Student: The target is a bacterial NIPSNAP domain-containing protein: MSLIHRRIFYAKVGAANELVQLMHDDNSAMARFGSAINSRILTDHMTGRSDRVVMEWEADDIWSMDAAMNQVMANPEGADFFGEWMEKLNALIHYSEGELWDVR

The starting minibinder is: SDDWYVRIRVIREKDGVRVIIRRNPPIEDFTEEELYAIYWLLSDLLMIHGFPPFESFEEFKKFLAEKLRQ

Computed backbone of the complex, before any changes:
Amino acid sequence: MSLIHRRIFYAKVGAANELVQLMHDDNSAMARFGSAINSRILTDHMTGRSDRVVMEWEADDIWSMDAAMNQVMANPEGADFFGEWMEKLNALIHYSEGELWDVR
Amino acid sequence: SDDWYVRIRVIREKDGVRVIIRRNPPIEDFTEEELYAIYWLLSDLLMIHGFPPFESFEEFKKFLAEKLRQ
Repeated sequence: MSLIHRRIFYAKVGAANELVQLMHDDNSAMARFGSAINSRILTDHMTGRSDRVVMEWEADDIWSMDAAMNQVMANPEGADFFGEWMEKLNALIHYSEGELWDVR
Repeated sequence: SDDWYVRIRVIREKDGVRVIIRRNPPIEDFTEEELYAIYWLLSDLLMIHGFPPFESFEEFKKFLAEKLRQ
């Protein structure tokens, strides 16, 4: 059984493509700093919202996810990257949602 | 309860943040691990919006207990 941690971001007008790139930057940095979390970036297909970007992480459990983030943040370069990343993300979105799912 | 779900919405407002938590079953039926996952997700979303996270899992549990009584 594994856990899906889904973050859903609602982009400001004209910001959706930049938001998608920012999610890719997140995934690249996580991998660079040693995380093995599986991740996916999703946007609506044709009939959905053009301003919604979804980031999913899949891990065995919340402890695996917590450990991965702690490892990344313990590296000063990781902490610096994600501090700046959060500021950029904040500037691109109106609001966010989060969901937790079990993979059965 | 037949269905298990958790959805958290974090909305930035002019003078703060509004947090809406929809869930099933009642929060008192959640395990410690499930509560920690919610705490983790909410803290992440709060920080993204420029607000301080809960200082600890224990503070988060205290907050939930108070909210459930209201």

Tutor: All structures and binding outcomes here are computational estimates, and none has been measured.

Student: Does the V6F+G50Y variant gain or lose affinity compared with the start?

Tutor: It is predicted to lose affinity, so the start remains the working design. In a binder loop, Tyr50 reaches target Met86, Glu87 and Asn90. On the first strand, however, Phe6 loses valine's contact with target Leu100, and binder Arg7 loses its salt bridge to target Glu99. The strand's losses may outweigh the loop's gains.

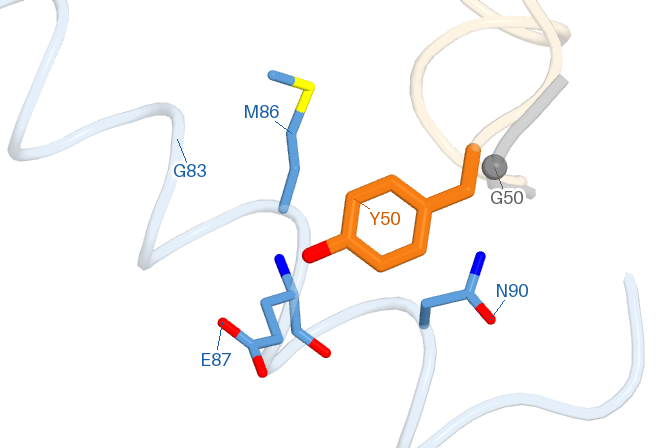
G50Y, with the old residue gray, the new one orange, and target Met86, Glu87 and Asn90 blue. Dashes in these pictures mark polar contacts in a single prediction; only those that persist from model to model count as bonds in the text.

Student: Does L41Y leave affinity intact?

Tutor: No, predicted affinity drops sharply. Leu41, on the binder's first helix, sits against target His5, Gly98, Glu99 and Leu100. With tyrosine, the binder cannot be placed reliably, perhaps because the ring is too large for that space.

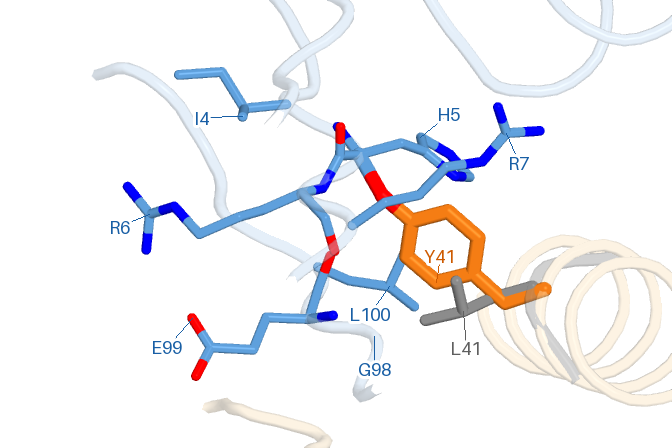
L41Y beside target His5, Gly98, Glu99 and Leu100.

Student: Does binding survive W40V?

Tutor: Yes, predicted binding is essentially untouched, though the edit is not kept. Trp40 on that helix touches target His5, Trp57, Ile62, Met65 and Met69 and hydrogen-bonds to Asp66, while valine reaches only Ile62. The contacts don't explain why this costs so little.

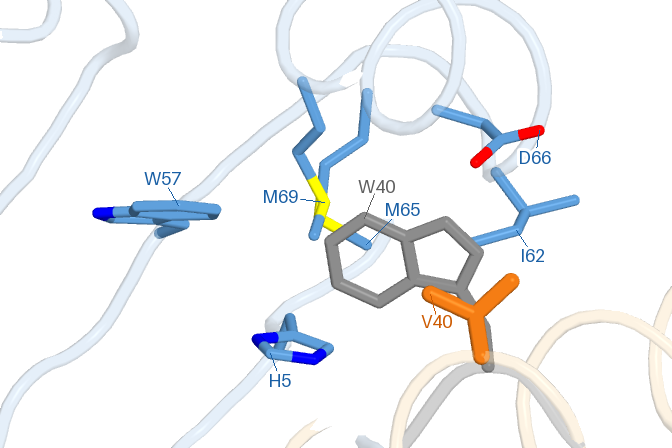
W40V with target Trp57, Ile62, Met65 and Asp66.

Student: Were the binder to carry V10W, how would it fare?

Tutor: Likely worse than the working design. Binder Val10 pairs backbone to backbone with target Ser96. Tryptophan loses that hydrogen bond and the one between binder Ile8 and target Gly98, suggesting that its bulk pries the strands apart.

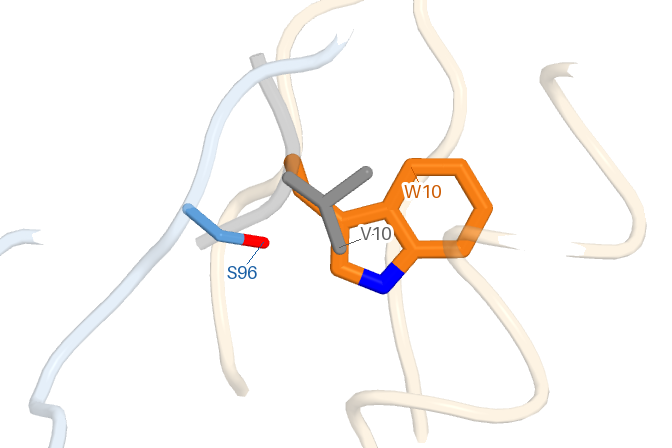
V10W next to target Ser96.

Student: Does I48L gain or lose affinity?

Tutor: It loses affinity in the prediction. Leucine keeps this helix position's contacts with target Phe9 and Leu89 and adds Met86, so the contacts offer no clear reason.

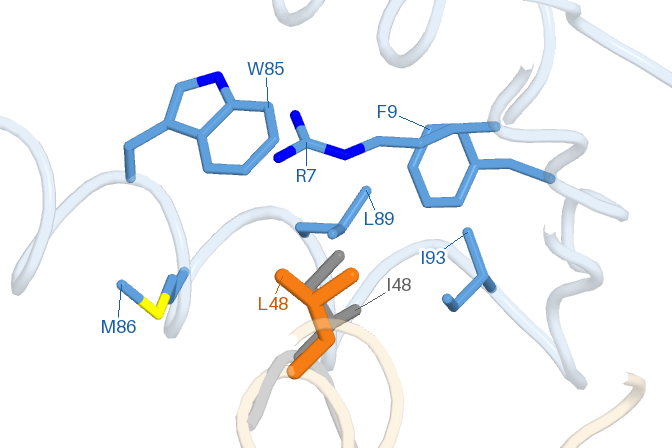
I48L among target Phe9, Met86 and Leu89.

Student: Does W4K leave affinity unchanged?

Tutor: No, predicted affinity actually increases, and W4K enters the working design. Trp4, in a binder loop, rests on target Leu100, whereas lysine makes no lasting contact. That packing appears dispensable, although its loss doesn't explain the gain.

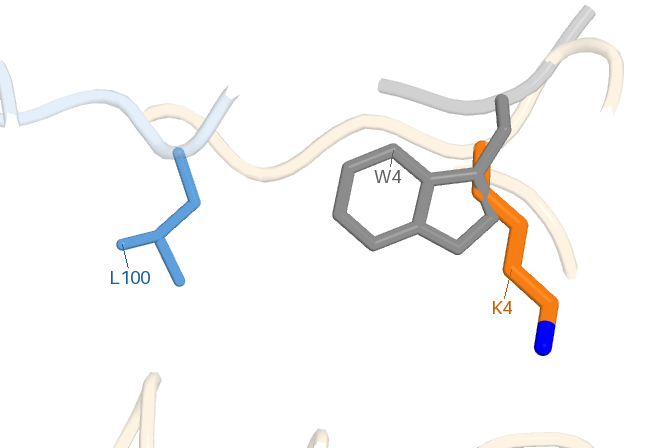
W4K near target Leu100.

Student: Does R9Y+Y36N leave binding intact?

Tutor: No, it severely impairs predicted binding. On the binder's strand, Tyr9 replaces arginine's salt bridge to target Glu97 with a hydrogen bond. On its helix, Asn36 gives up tyrosine's contacts with target Ile62, Trp63 and Asp66, and binder Glu33 also lets go. Weakening both regions at once may account for the large drop.

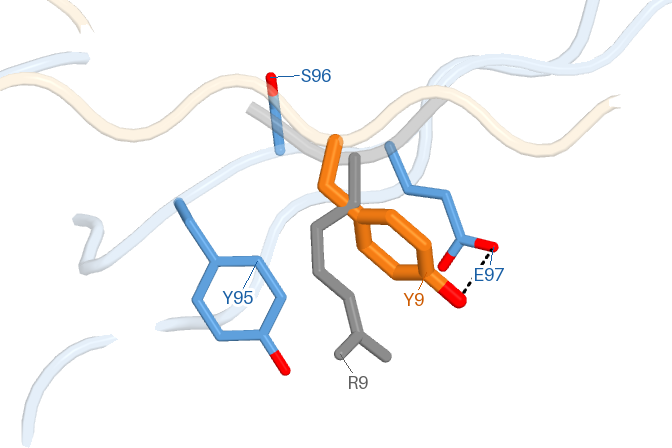
R9Y with target Tyr95, Ser96 and Glu97.

Student: How would the binder fare with D2N+H49F?

Tutor: Likely worse than the working design. Binder Asn2, in a loop, gains a contact with target Arg104. On the helix, Phe49 still lies against target Ile93 and Tyr95 but cannot make histidine's hydrogen bond to Ser96. That bond may matter, though neither edit is seen alone.

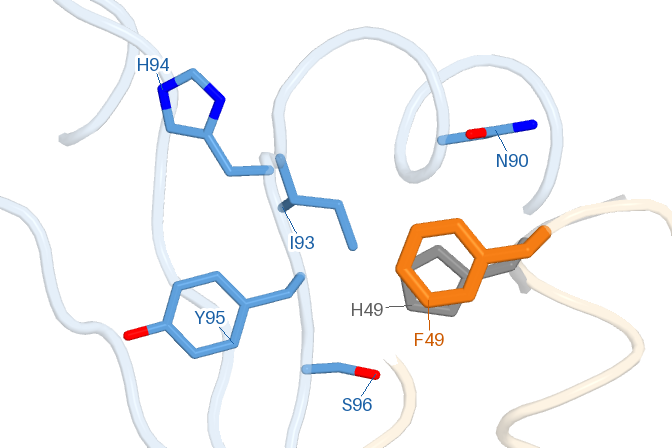
H49F beside target Ile93, Tyr95 and Ser96.

Student: Is affinity gained or lost with V10Y?

Tutor: A large loss is predicted. The backbone bond to target Ser96 disappears again, and binder Arg9 comes off target Tyr95. As with tryptophan, a large ring here seems incompatible with strand pairing.

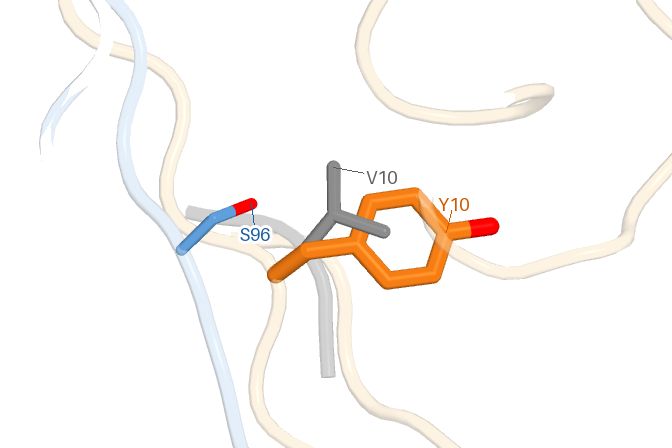
V10Y next to target Ser96.

Student: Is affinity preserved with A37Y?

Tutor: No, computed affinity drops. Tyrosine touches target Ile62 and Leu100, as alanine does, but binder Glu33, a helical turn away, loses contact with target Ile62 and Trp63. The larger side chain may push that end of the helix away.

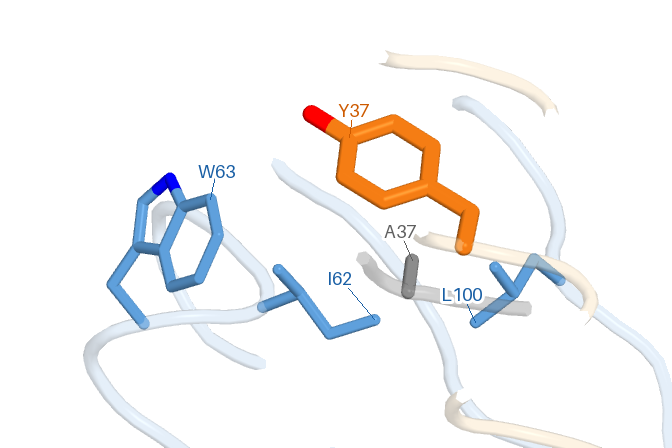
A37Y with target Ile62, Trp63 and Leu100.

Student: Does binding hold up under R9V+L41M?

Tutor: No, modelled binding is impaired. Binder Val9 loses the salt bridge to target Glu97 and the contact with Tyr95, while binder Met41 no longer touches target Gly98. Either edit could be responsible.

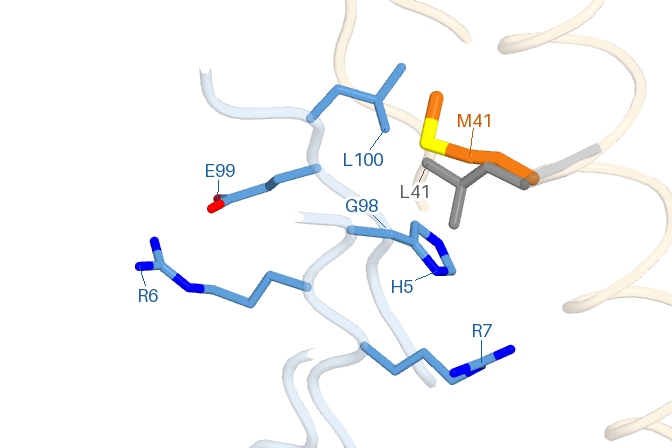
L41M beside target His5, Gly98, Glu99 and Leu100.

Student: Were the binder to carry R12P+F63W, how would it compare?

Tutor: Likely better, and both edits join W4K in the working design. Binder Arg12, which initially hydrogen-bonds to target Asn90, has no stable partner by this stage. Proline nestles against target His94 and Tyr95, and its rigid ring may steady the strand. Position 63, on the binder's second helix, has no lasting target contact before or after, but the credit cannot be divided between the edits.

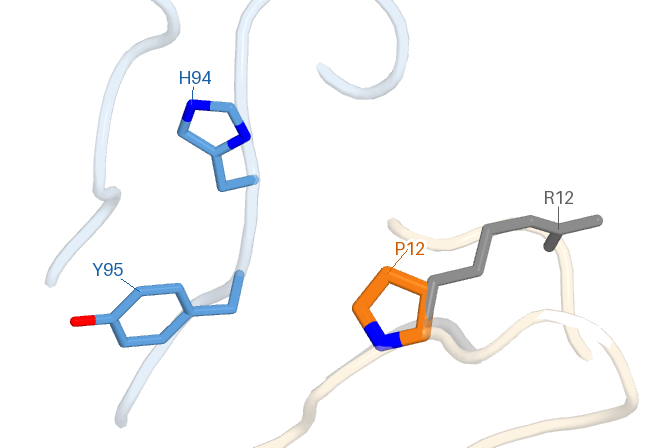
R12P with target His94 and Tyr95.

Student: Does R7K+L45Y gain or lose affinity?

Tutor: It is expected to lose affinity. Binder Lys7 forms salt bridges to target Glu97 and Glu99, where arginine reaches only Glu99. Binder Tyr45 spreads further than leucine, touching target Phe9 and hydrogen-bonding to His5. Yet binder Glu33 and Tyr36 both lose target Ile62, so the new contacts may come at the cost of shifting the helix.

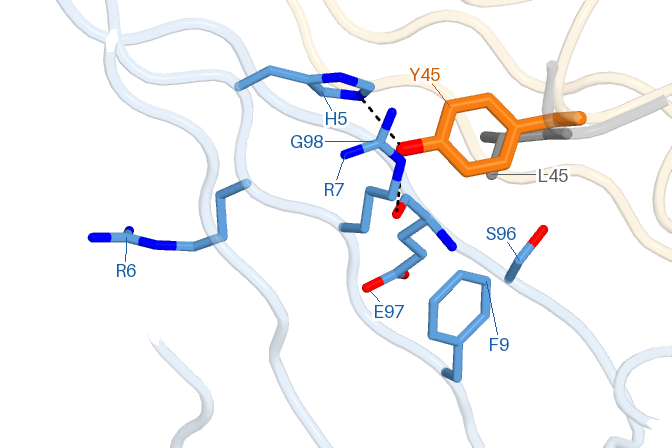
L45Y among target His5, Arg7, Phe9 and Glu97.

Student: Does V6H leave affinity intact?

Tutor: No, predicted affinity falls. Binder Val6 sits against target Leu100, which histidine only grazes. Phenylalanine also loses this contact, so a compact hydrophobic side chain seems to suit this strand position.

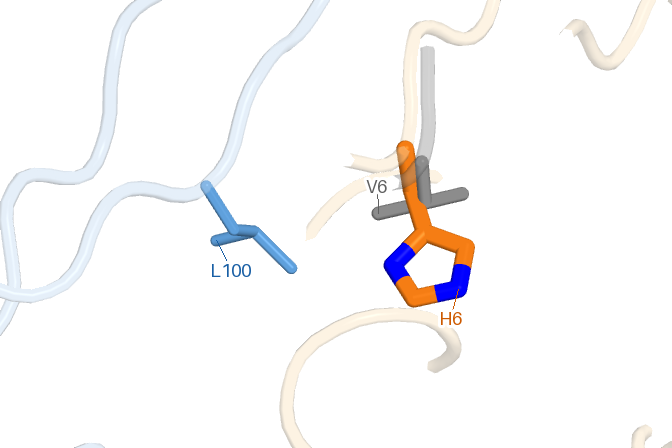
V6H near target Leu100.

Student: Does R9V+H49L leave binding intact?

Tutor: No, predicted binding is much weaker. Binder Val9 cannot form the salt bridge to target Glu97, and binder Leu49 loses target Tyr95 and the hydrogen bond to Ser96. New backbone bonds to target Asn90 apparently fail to make up for these polar contacts with the target's strand.

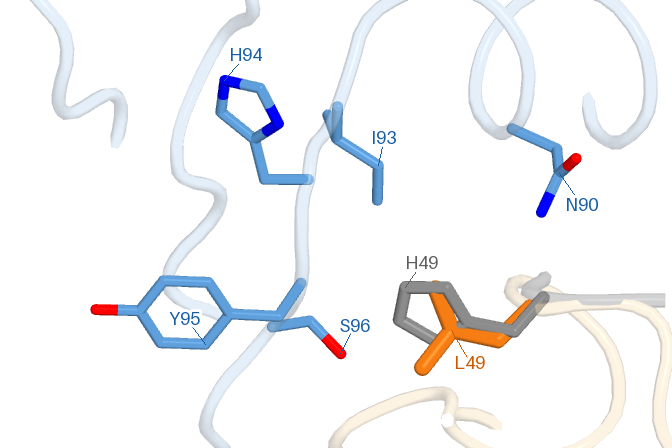
H49L with target Asn90, Ile93, Tyr95 and Ser96.

Student: How would a variant carrying I48F+E66K fare?

Tutor: Likely on par with the working design, which stays unchanged. Binder Phe48 keeps target Phe9, Met86 and Leu89 and adds Arg7 and Trp85, so this largely hydrophobic patch seems to have room for a ring. Position 66, on the binder's second helix, stays out of the interface.

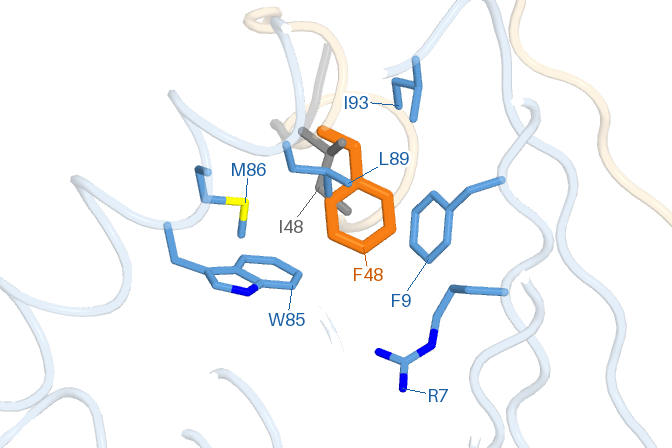
I48F among target Phe9, Trp85, Met86 and Leu89.

Student: Does R9Y alone gain or lose affinity?

Tutor: It loses predicted affinity. Binder Tyr9 still touches target Glu97, but the salt bridge and the contact with target Tyr95 are gone. Every variant replacing Arg9 does worse, which suggests that its positive charge and long reach matter.

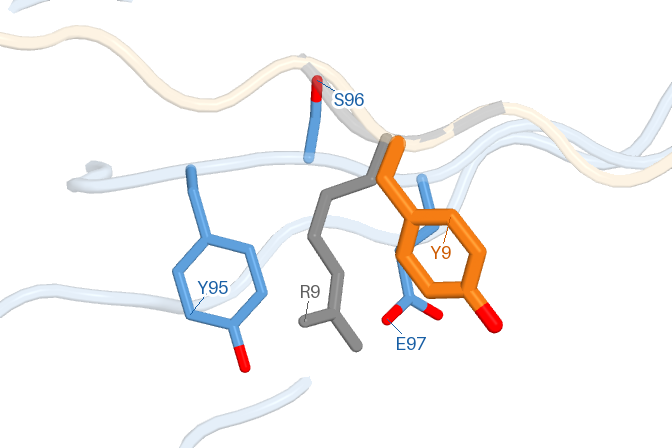
R9Y beside target Tyr95 and Glu97.

Student: Is affinity preserved with I8V+I48M?

Tutor: Yes, computed affinity is intact, but neither edit is carried forward. Binder Val8 retains the backbone bond to target Gly98, plausibly because valine suits strands as isoleucine does. Binder Met48 keeps target Phe9 and Leu89, trading Met86 for Arg7 and Trp85.

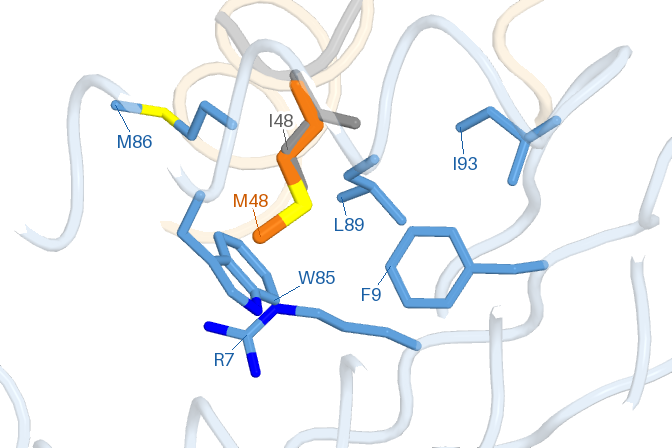
I48M among target Arg7, Phe9, Trp85 and Leu89.

Student: Which design is best overall?

Tutor: The one carrying W4K+R12P+F63W, predicted to bind far better than the start: SDDKYVRIRVIPEKDGVRVIIRRNPPIEDFTEEELYAIYWLLSDLLMIHGFPPFESFEEFKKWLAEKLRQ

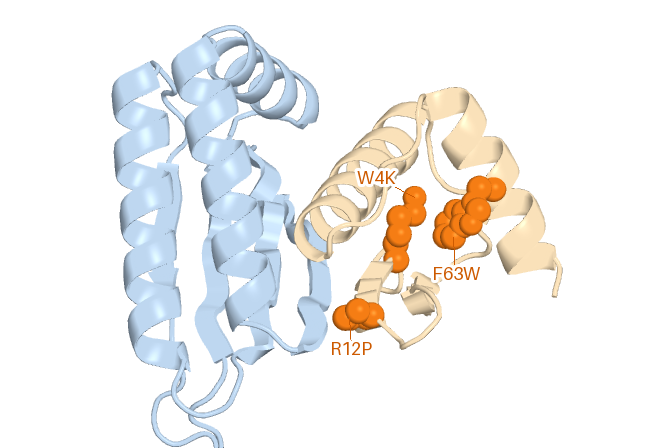
The final complex, with the target pale blue, the binder pale orange, and the W4K+R12P+F63W side chains as orange spheres.

Student: What does this target want from a binder?

Tutor: The predictions favor a strand paired with the target's own, with a helix packed alongside. On the binder's strand, the backbones of Ile8 and Val10 bond to target Gly98 and Ser96, and positively charged Arg7 and Arg9 meet target Glu99 and Glu97. Compact Val6 covers target Leu100. The binder also does better with lysine than tryptophan at 4, and with Pro12 and Trp63 together.

On the helix, they favor small Ala37 and aliphatic Leu41 near target Leu100, aromatic Tyr36 against target Ile62 and Trp63, and His49 hydrogen-bonding to target Ser96. Binder Asp44 forms a salt bridge with target Arg7, though no variant tests it. Hydrophobic Ile48 covers target Phe9 and Leu89; variants with phenylalanine or methionine there hold level, but leucine does worse. Binder Trp40, for all its contacts, can shrink to valine.

The predictions argue against large rings at binder positions 6, 10, 37 and 41, against removing the charge at 9, and against adding contacts in one place while loosening the strand or helix elsewhere.